# Designing a minibinder for citrate lyase acyl carrier protein

The target is a bacterial citrate lyase acyl carrier protein.

Target sequence: MELKVAAVAGTTDKNDIFISIEPSSQGIEISLKSKVMEQFGDNIRETIENTLKDMGISSAKIEAEDNGAVEVVIMSRVQTAVMRSAQSTKYIWK

Starting binder: MSEEEEDEELYEEYLEDINIAYVAWKYLEKLSKEFESEDSKKILKVLKQIFRAIKNGEPPKIRKLVKKLIEYLEKFEKEYKEKKSQ

Predicted structure:
């Protein structure tokens, strides 16, 4: 799957994560801001990285603003941002 | 202007809610083999309600149920992490 355009998913609301993604040739770069950075920052990064890997994305620039999202929400927002960036409508449930 | 364009905008709005439900379903499937709780049973029940609302085309009901799903997931993750850290 190839990223084509910049895209976003999610919100900055409580219990959500705002994901901004854009195409890159420099591998995966994640800039994370989180209210729980010290305790869960590594877990959030790992979830984002694993979700990208599972979707076949090896290169992307990601900015993430977490406001207490659970792992399911993080996974879902990253998937949606990737699909929008790749201009794909082939979601896992279609 | 076509009805398909209006449907695509509506789809985009509740697309994120649908995607959360499917991700939650797969996530629960993996974890419920290792950990079963009252919250995991509540998550399964609300997921079935969400999938029924998706089949029936009821977007406001989907949104309401997804908010409830997220609340149950928060409780489940706390229980799962606490048990695993012991």
């Amino acid at each position: 799957m190839e990223l084509k355009v910049a895209a976003v998913a999610g919100t900055t609301d409580k219990n959500d994560i705002f994901i901004s993604i854009e195409p890159s040739s420099q591998g995966i770069e994640i800039s994370l801001k989180s209210k729980v950075m010290e305790q869960f920052g590594d877990n959030i990064r790992e979830t984002i990285e694993n979700t990208l890997k599972d979707m076949g994305i090896s290169s992307a620039k990601i900015e993430a603003e977490d406001n207490g999202a659970v792992e399911v929400v993080i996974m879902s927002r990253v998937q949606t941002a990737v699909m929008r960036s790749a201009q794909s409508t082939k979601y896992i449930w279609k | 202007m076509s009805e398909e364009e209006e449907d695509e905008e509506l789809y985009e709005e509740y697309l994120e809610d649908i995607n959360i439900a499917y991700v939650a379903w797969k996530y629960l499937e993996k974890l419920s083999k290792e950990f079963e709780s009252e919250d995991s049973k509540k998550i399964l029940k609300v997921l079935k309600q969400i999938f029924r609302a998706i089949k029936n085309g009821e977007p406001p009901k989907i949104r309401k149920l997804v908010k409830k799903l997220i609340e149950y997931l928060e409780k489940f993750e706390k229980e799962y992490k606490e048990k695993k850290s012991q």

All structures and changes in binding described here are computed predictions, and none has been confirmed by measurement.

## Round 1

How do the binder substitutions E77->Q and K83->Y change binding to the target?

Result: They boost predicted binding, and this variant becomes the working design.

On binder helix 3, E77 rests against target V70 and hydrogen-bonds to the backbone of target E71, bringing two negative charges close together. Q77 keeps both contacts without the charge. Relief of repulsion is the likely explanation, since position 83 makes no lasting contact before or after.

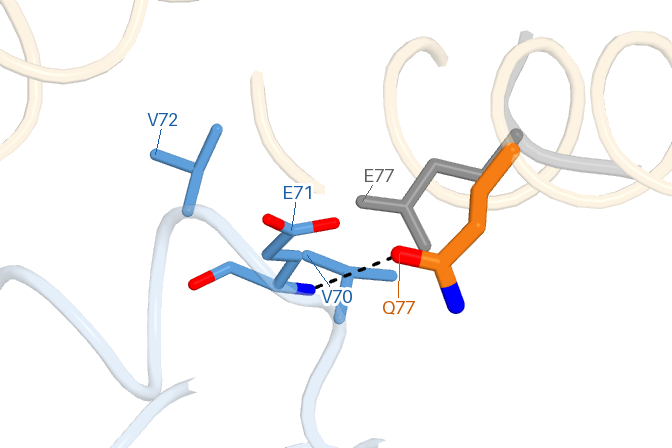
E77->Q beside target V70, E71 and V72, with the old side chain gray, the new one orange and target residues blue. Only one of the repeated predictions is pictured each time, with dashes for its possible hydrogen bonds; only those that persist from model to model count as bonds in the text.

## Round 2

If we introduce N19->H and E74->V, should we expect the binder to improve?

Result: No, expect a decline. Neither is kept.

On binder helix 1, N19 hydrogen-bonds to target S76, Q79 and W93, whereas H19 bonds to target T80 instead. V74 still touches target V70 but loses the bond to target N15. Either change could be responsible.

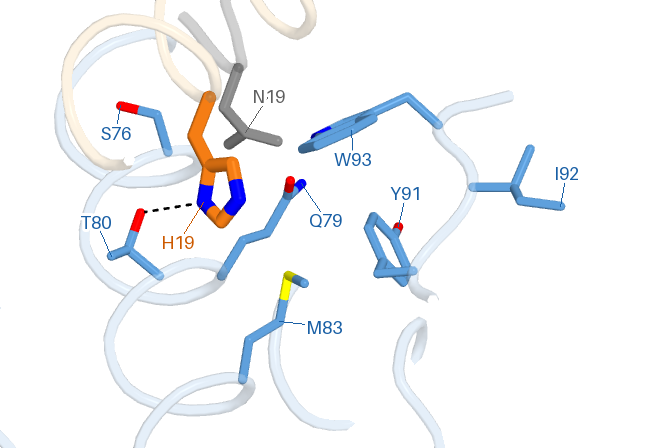
N19->H among target S76, Q79, T80, M83 and W93.

## Round 3

Should the variant with Y11->I, E16->D and E38->P bind worse than the working design?

Result: Yes, it is predicted to bind worse and is dropped.

D16 keeps the salt bridge to target R84 but no longer lies against that residue, perhaps because aspartate is shorter. I11 gains contact with target T89. P38 has no lasting target contact, though proline could disturb binder helix 2.

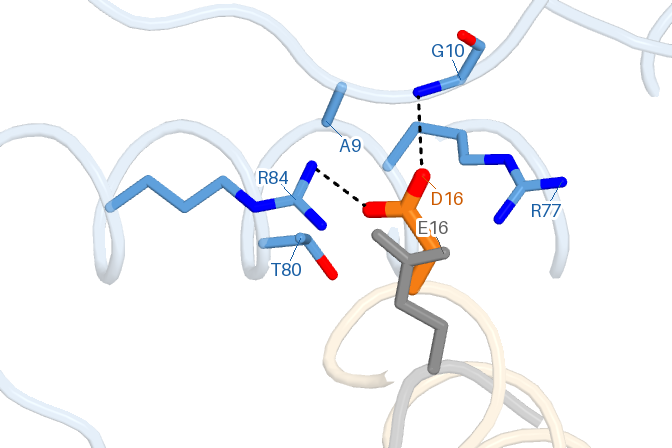
E16->D near target G10, R77, T80 and R84.

## Round 4

What do A24->I, Y27->I and E74->H do to binding?

Result: They leave predicted binding about as it is, and the working design stands.

I24, like alanine, only grazes target V72. I27 keeps target V72 but loses target E71, and H74 leans on target N15 without hydrogen-bonding to it. Small gains and losses elsewhere may cancel out.

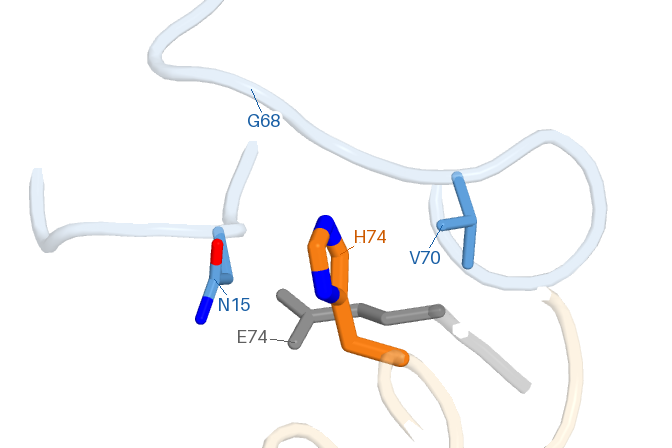
E74->H beside target N15, G68 and V70.

## Round 5

Should we expect L15->Y, Y22->V and A24->W to improve the binder?

Result: No, expect a large decline. All are discarded.

In the working design, L15 and Y22 both lie against target W93. The variant cannot be placed reliably on the target, so its contacts offer no explanation.

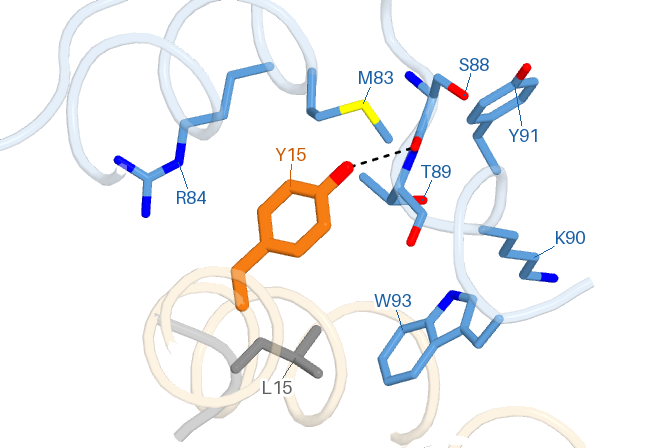
L15->Y with target M83, T89, Y91 and W93.

## Round 6

Would a binder carrying N19->A, Y22->H, E74->I and K81->R bind worse than the working design?

Result: No, it is predicted to bind better and becomes the working design.

A19 gives up the asparagine's hydrogen bonds but, like H22, stays against target W93. I74 trades a hydrogen bond for packing against target N15 and retains target V70. R81 settles onto target F40, which lysine only brushed, and binder L15 gains target T80. Better packing may outweigh the lost bonds, though no single substitution can take the credit.

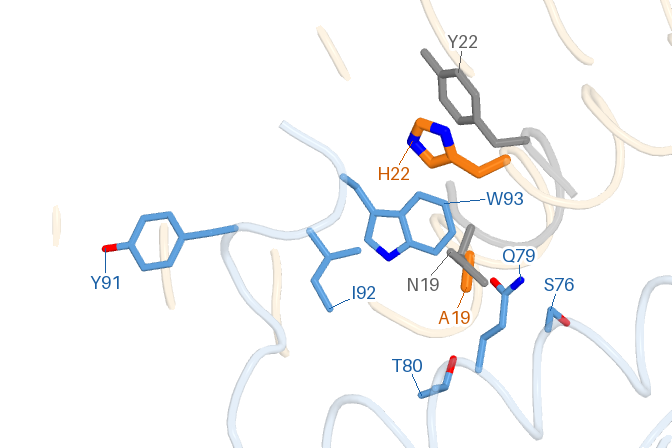
N19->A and Y22->H near target S76, Q79, I92 and W93.

## Round 7

How does binding respond to L15->I, E16->M and V23->L?

Result: Predicted binding erodes sharply, so none is kept.

Binder E16 forms salt bridges with target R77 and R84 and a hydrogen bond to the backbone of target G10, a role methionine cannot fill. Binder L15 touches target T80 and M83, while binder V23 meets target V72, M75 and S76. The variant has no trustworthy placement, leaving the cause uncertain.

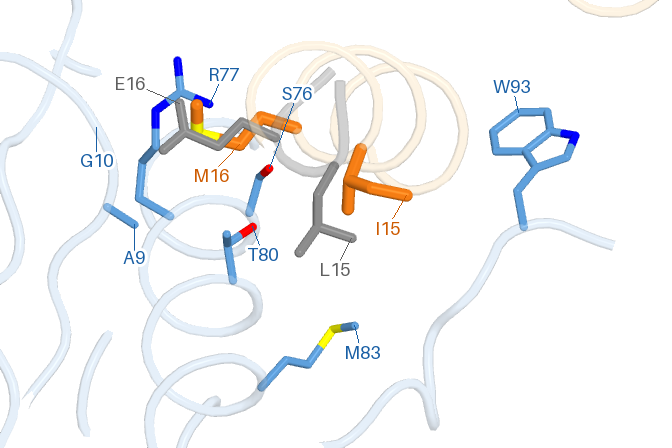
E16->M and L15->I with target G10, R77, T80 and M83.

## Round 8

If we make E16->D and V23->T, is an improvement expected?

Result: No, expect a steep decline. The working design stays.

D16 retains only the salt bridge to target R84, losing target A9, G10, R77 and T80. T23 preserves valine's contacts and adds a hydrogen bond to target Q79. The shortened acid looks the likelier cause: the same charge apparently cannot make up for less reach.

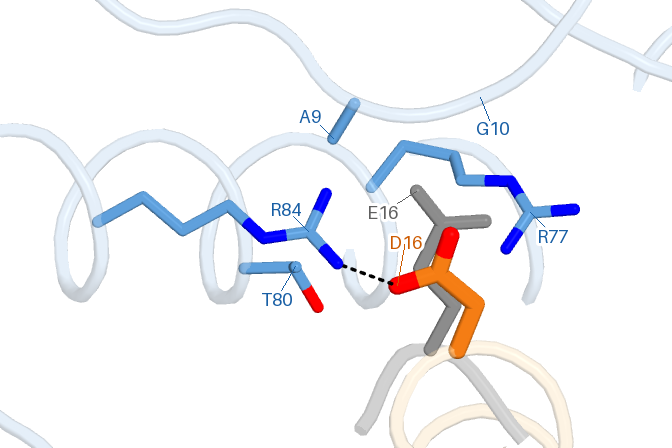
E16->D facing target A9, G10, R77, T80 and R84.

## Round 9

Should Y11->I, I18->V, V23->T and Y27->W give weaker binding than the working design?

Result: Yes, predicted binding is far weaker, and the variant is dropped.

Binder V18 and A19 lose touch with target W93, although I11 picks it up. W27 holds target V72 but loses target E71. T23 again bonds to target Q79, while leaving target S76. Thinner packing along binder helix 1 may explain the decline.

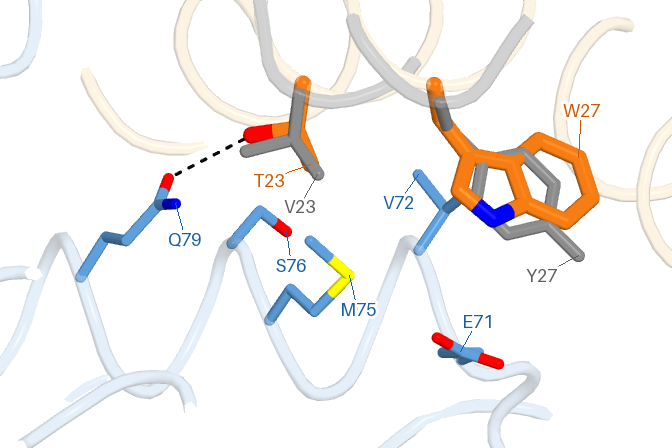
V23->T and Y27->W beside target E71, V72, M75 and Q79.

## Round 10

What effect do Y11->I, Y14->N and V23->T have on binding?

Result: They boost predicted binding, and all enter the working design.

I11 reaches target T89, whereas tyrosine had no stable partner, and position 14 still has none. T23 sits against target V72 and M75 and bonds to target Q79. Threonine's methyl and hydroxyl groups seem suited to this partly nonpolar, partly polar patch. Both Y11->I and V23->T appear in earlier declines, suggesting that those depended on the accompanying substitutions.

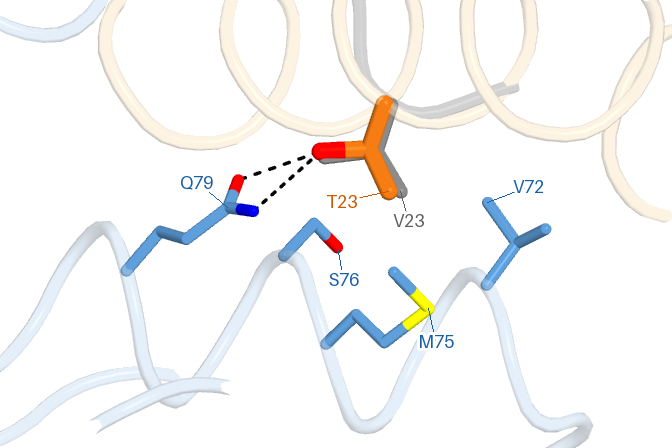
V23->T among target V72, M75, S76 and Q79.

## Round 11

Can we expect a better binder from A19->M, H22->Y, T23->N and Q77->A?

Result: No, expect a decline. None carries forward.

M19 spreads across target S76, Q79, M83, Y91 and I92, but Y22 loses target I92. N23 bonds to target S76 and Q79 while giving up the nonpolar target V72 and M75. A77 loses the bond to the backbone of target E71. Together, these losses seem to outweigh methionine's added contacts.

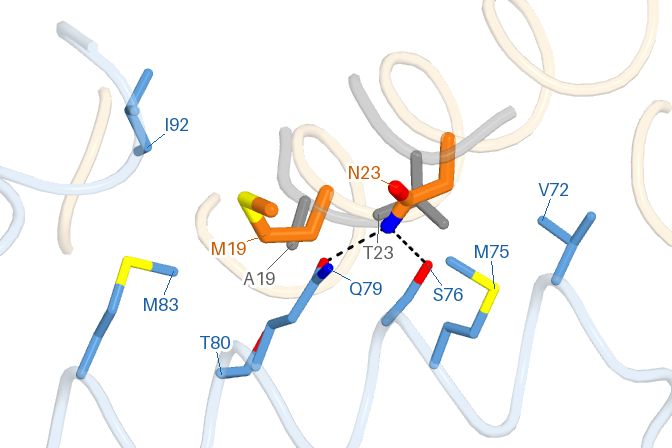
A19->M and T23->N with target V72, M75, S76, Q79 and M83.

## Round 12

Is the variant with I18->E and R81->E likely to bind worse than the working design?

Result: Yes, it is predicted to bind worse and is set aside.

I18 rests on target I92, and R81 on target F40. Neither glutamate maintains a contact, plausibly because a carboxylate suits these nonpolar surfaces poorly. A new salt bridge from binder E12 to target R84 does not appear to compensate.

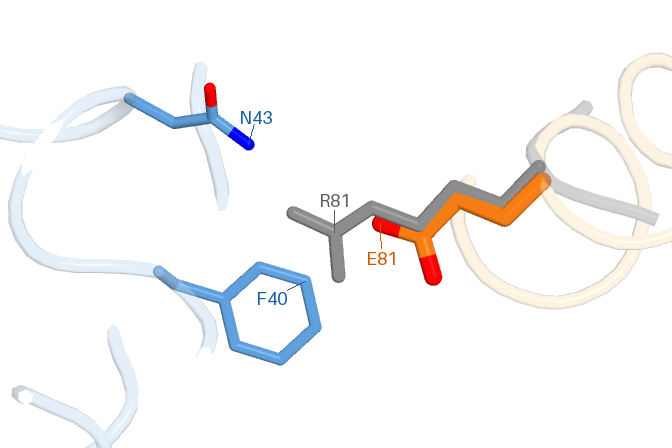
R81->E near target F40 and N43.

## Round 13

How do I11->E, A19->P and T23->N alter binding?

Result: They erode predicted binding and are not kept.

E11 loses target T89, and N23 again leaves target V72 and M75. P19 touches target S76 and Y91, but proline may strain binder helix 1. The decline comes despite new links from binder D7 and E8 to target K90 and Y91, respectively.

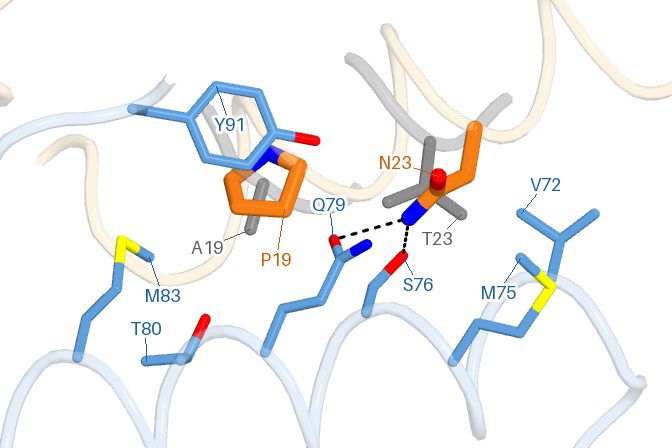
T23->N and A19->P beside target V72, M75, S76, Q79 and Y91.

## Round 14

With E12->D, E16->S, Y27->F and R81->H, should we expect the binder to improve?

Result: No, expect a large decline. The working design is unchanged.

S16 hydrogen-bonds to target R77 but cannot form glutamate's salt bridges, although D12 now pairs with target R84. F27 loses target E71, and H81 loses target F40. The binder also shifts on the target, making individual effects hard to separate.

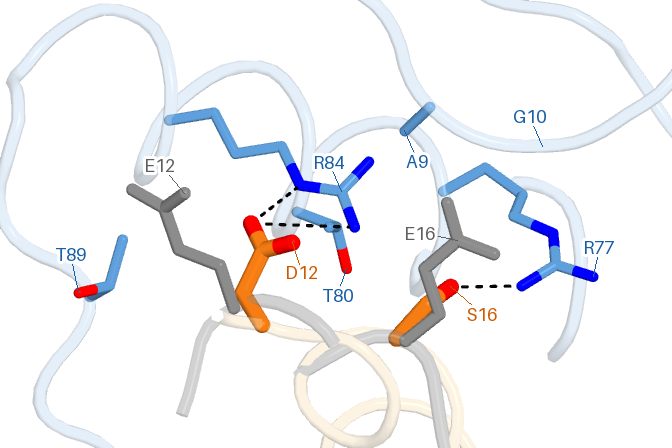
E16->S and E12->D near target G10, R77, T80 and R84.

## Round 15

Would L15->M, E16->D and K26->R make binding worse than in the working design?

Result: Yes, predicted binding is far worse, and all are discarded.

M15 loses leucine's contacts with target T80, M83 and T89. D16 once more holds only target R84. R26 makes no lasting contact, but lysine only skimmed target Y91 and K94, so the losses at binder positions 15 and 16 probably matter more.

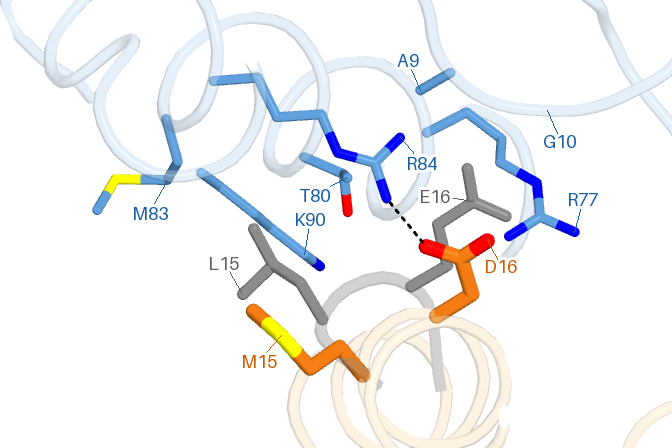
E16->D and L15->M with target R77, T80, M83 and R84.

## Round 16

What happens to binding with K26->P, Y27->W and Q77->E?

Result: Predicted binding erodes severely, and the working design stands.

P26 has no stable target contact and may distort binder helix 1. W27 stays on target V72 and swaps packing against target E71 for a hydrogen bond. E77 keeps glutamine's contacts but returns a negative charge beside target E71. Each could contribute.

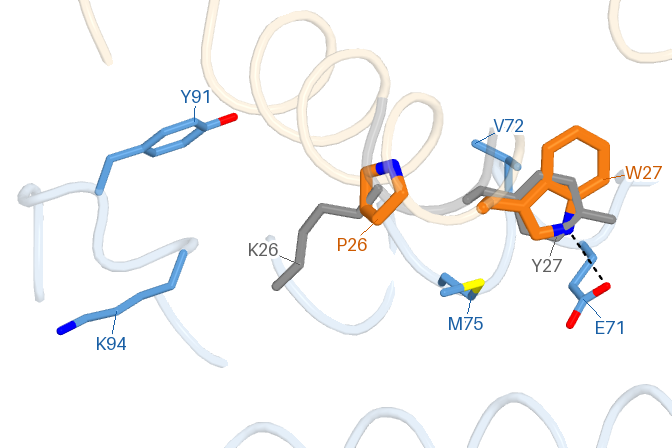
Y27->W and K26->P near target E71, V72, Y91 and K94.

## The final design

The best design comes from round 10 and is predicted to bind far better than the start. It carries Y11->I, Y14->N, N19->A, Y22->H, V23->T, E74->I, E77->Q, K81->R and K83->Y.

Final sequence: MSEEEEDEELIEENLEDIAIAHTAWKYLEKLSKEFESEDSKKILKVLKQIFRAIKNGEPPKIRKLVKKLIEYLIKFQKEYREYKSQ

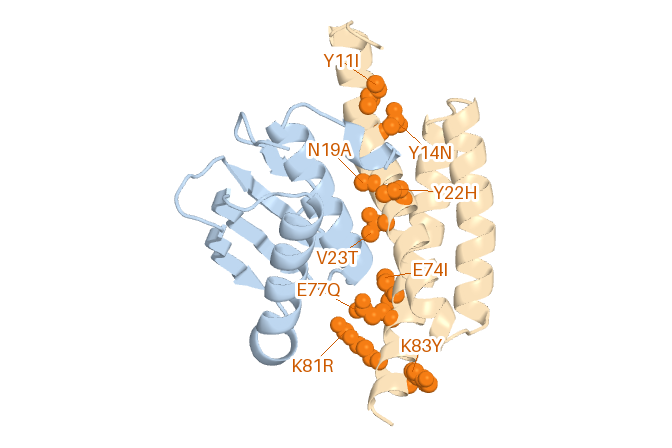
The final complex, with the target pale blue, the binder pale orange and side chains that differ from the start as orange spheres.

## What this target wants from a binder

Substitutions always come in groups here, so preferences at single positions are inferences.

On binder helix 1, the predictions favor glutamate at 16, long enough to reach target R77, R84 and the G10 backbone. Every variant replacing it fares worse, as does every variant replacing the neighboring L15. Nonpolar I11, L15 and I18 together cover target T80, M83, T89 and I92, accompanied by a small alanine at 19 and histidine at 22. At 23, threonine combines packing against target V72 and M75 with a bond to target Q79. Tyrosine at 27 spans target E71 and V72.

On binder helix 3, the predictions favor isoleucine at 74 against target N15 and V70, neutral glutamine at 77 bonding to the backbone of target E71, and arginine at 81 on target F40. Binder I20 and L73 also line the interface but are never varied.

The predictions argue against shortening or neutralizing binder E16, placing acids at binder positions 11, 18, 77 or 81, trading the packing at 23 for hydrogen bonds alone, and putting proline in the helices.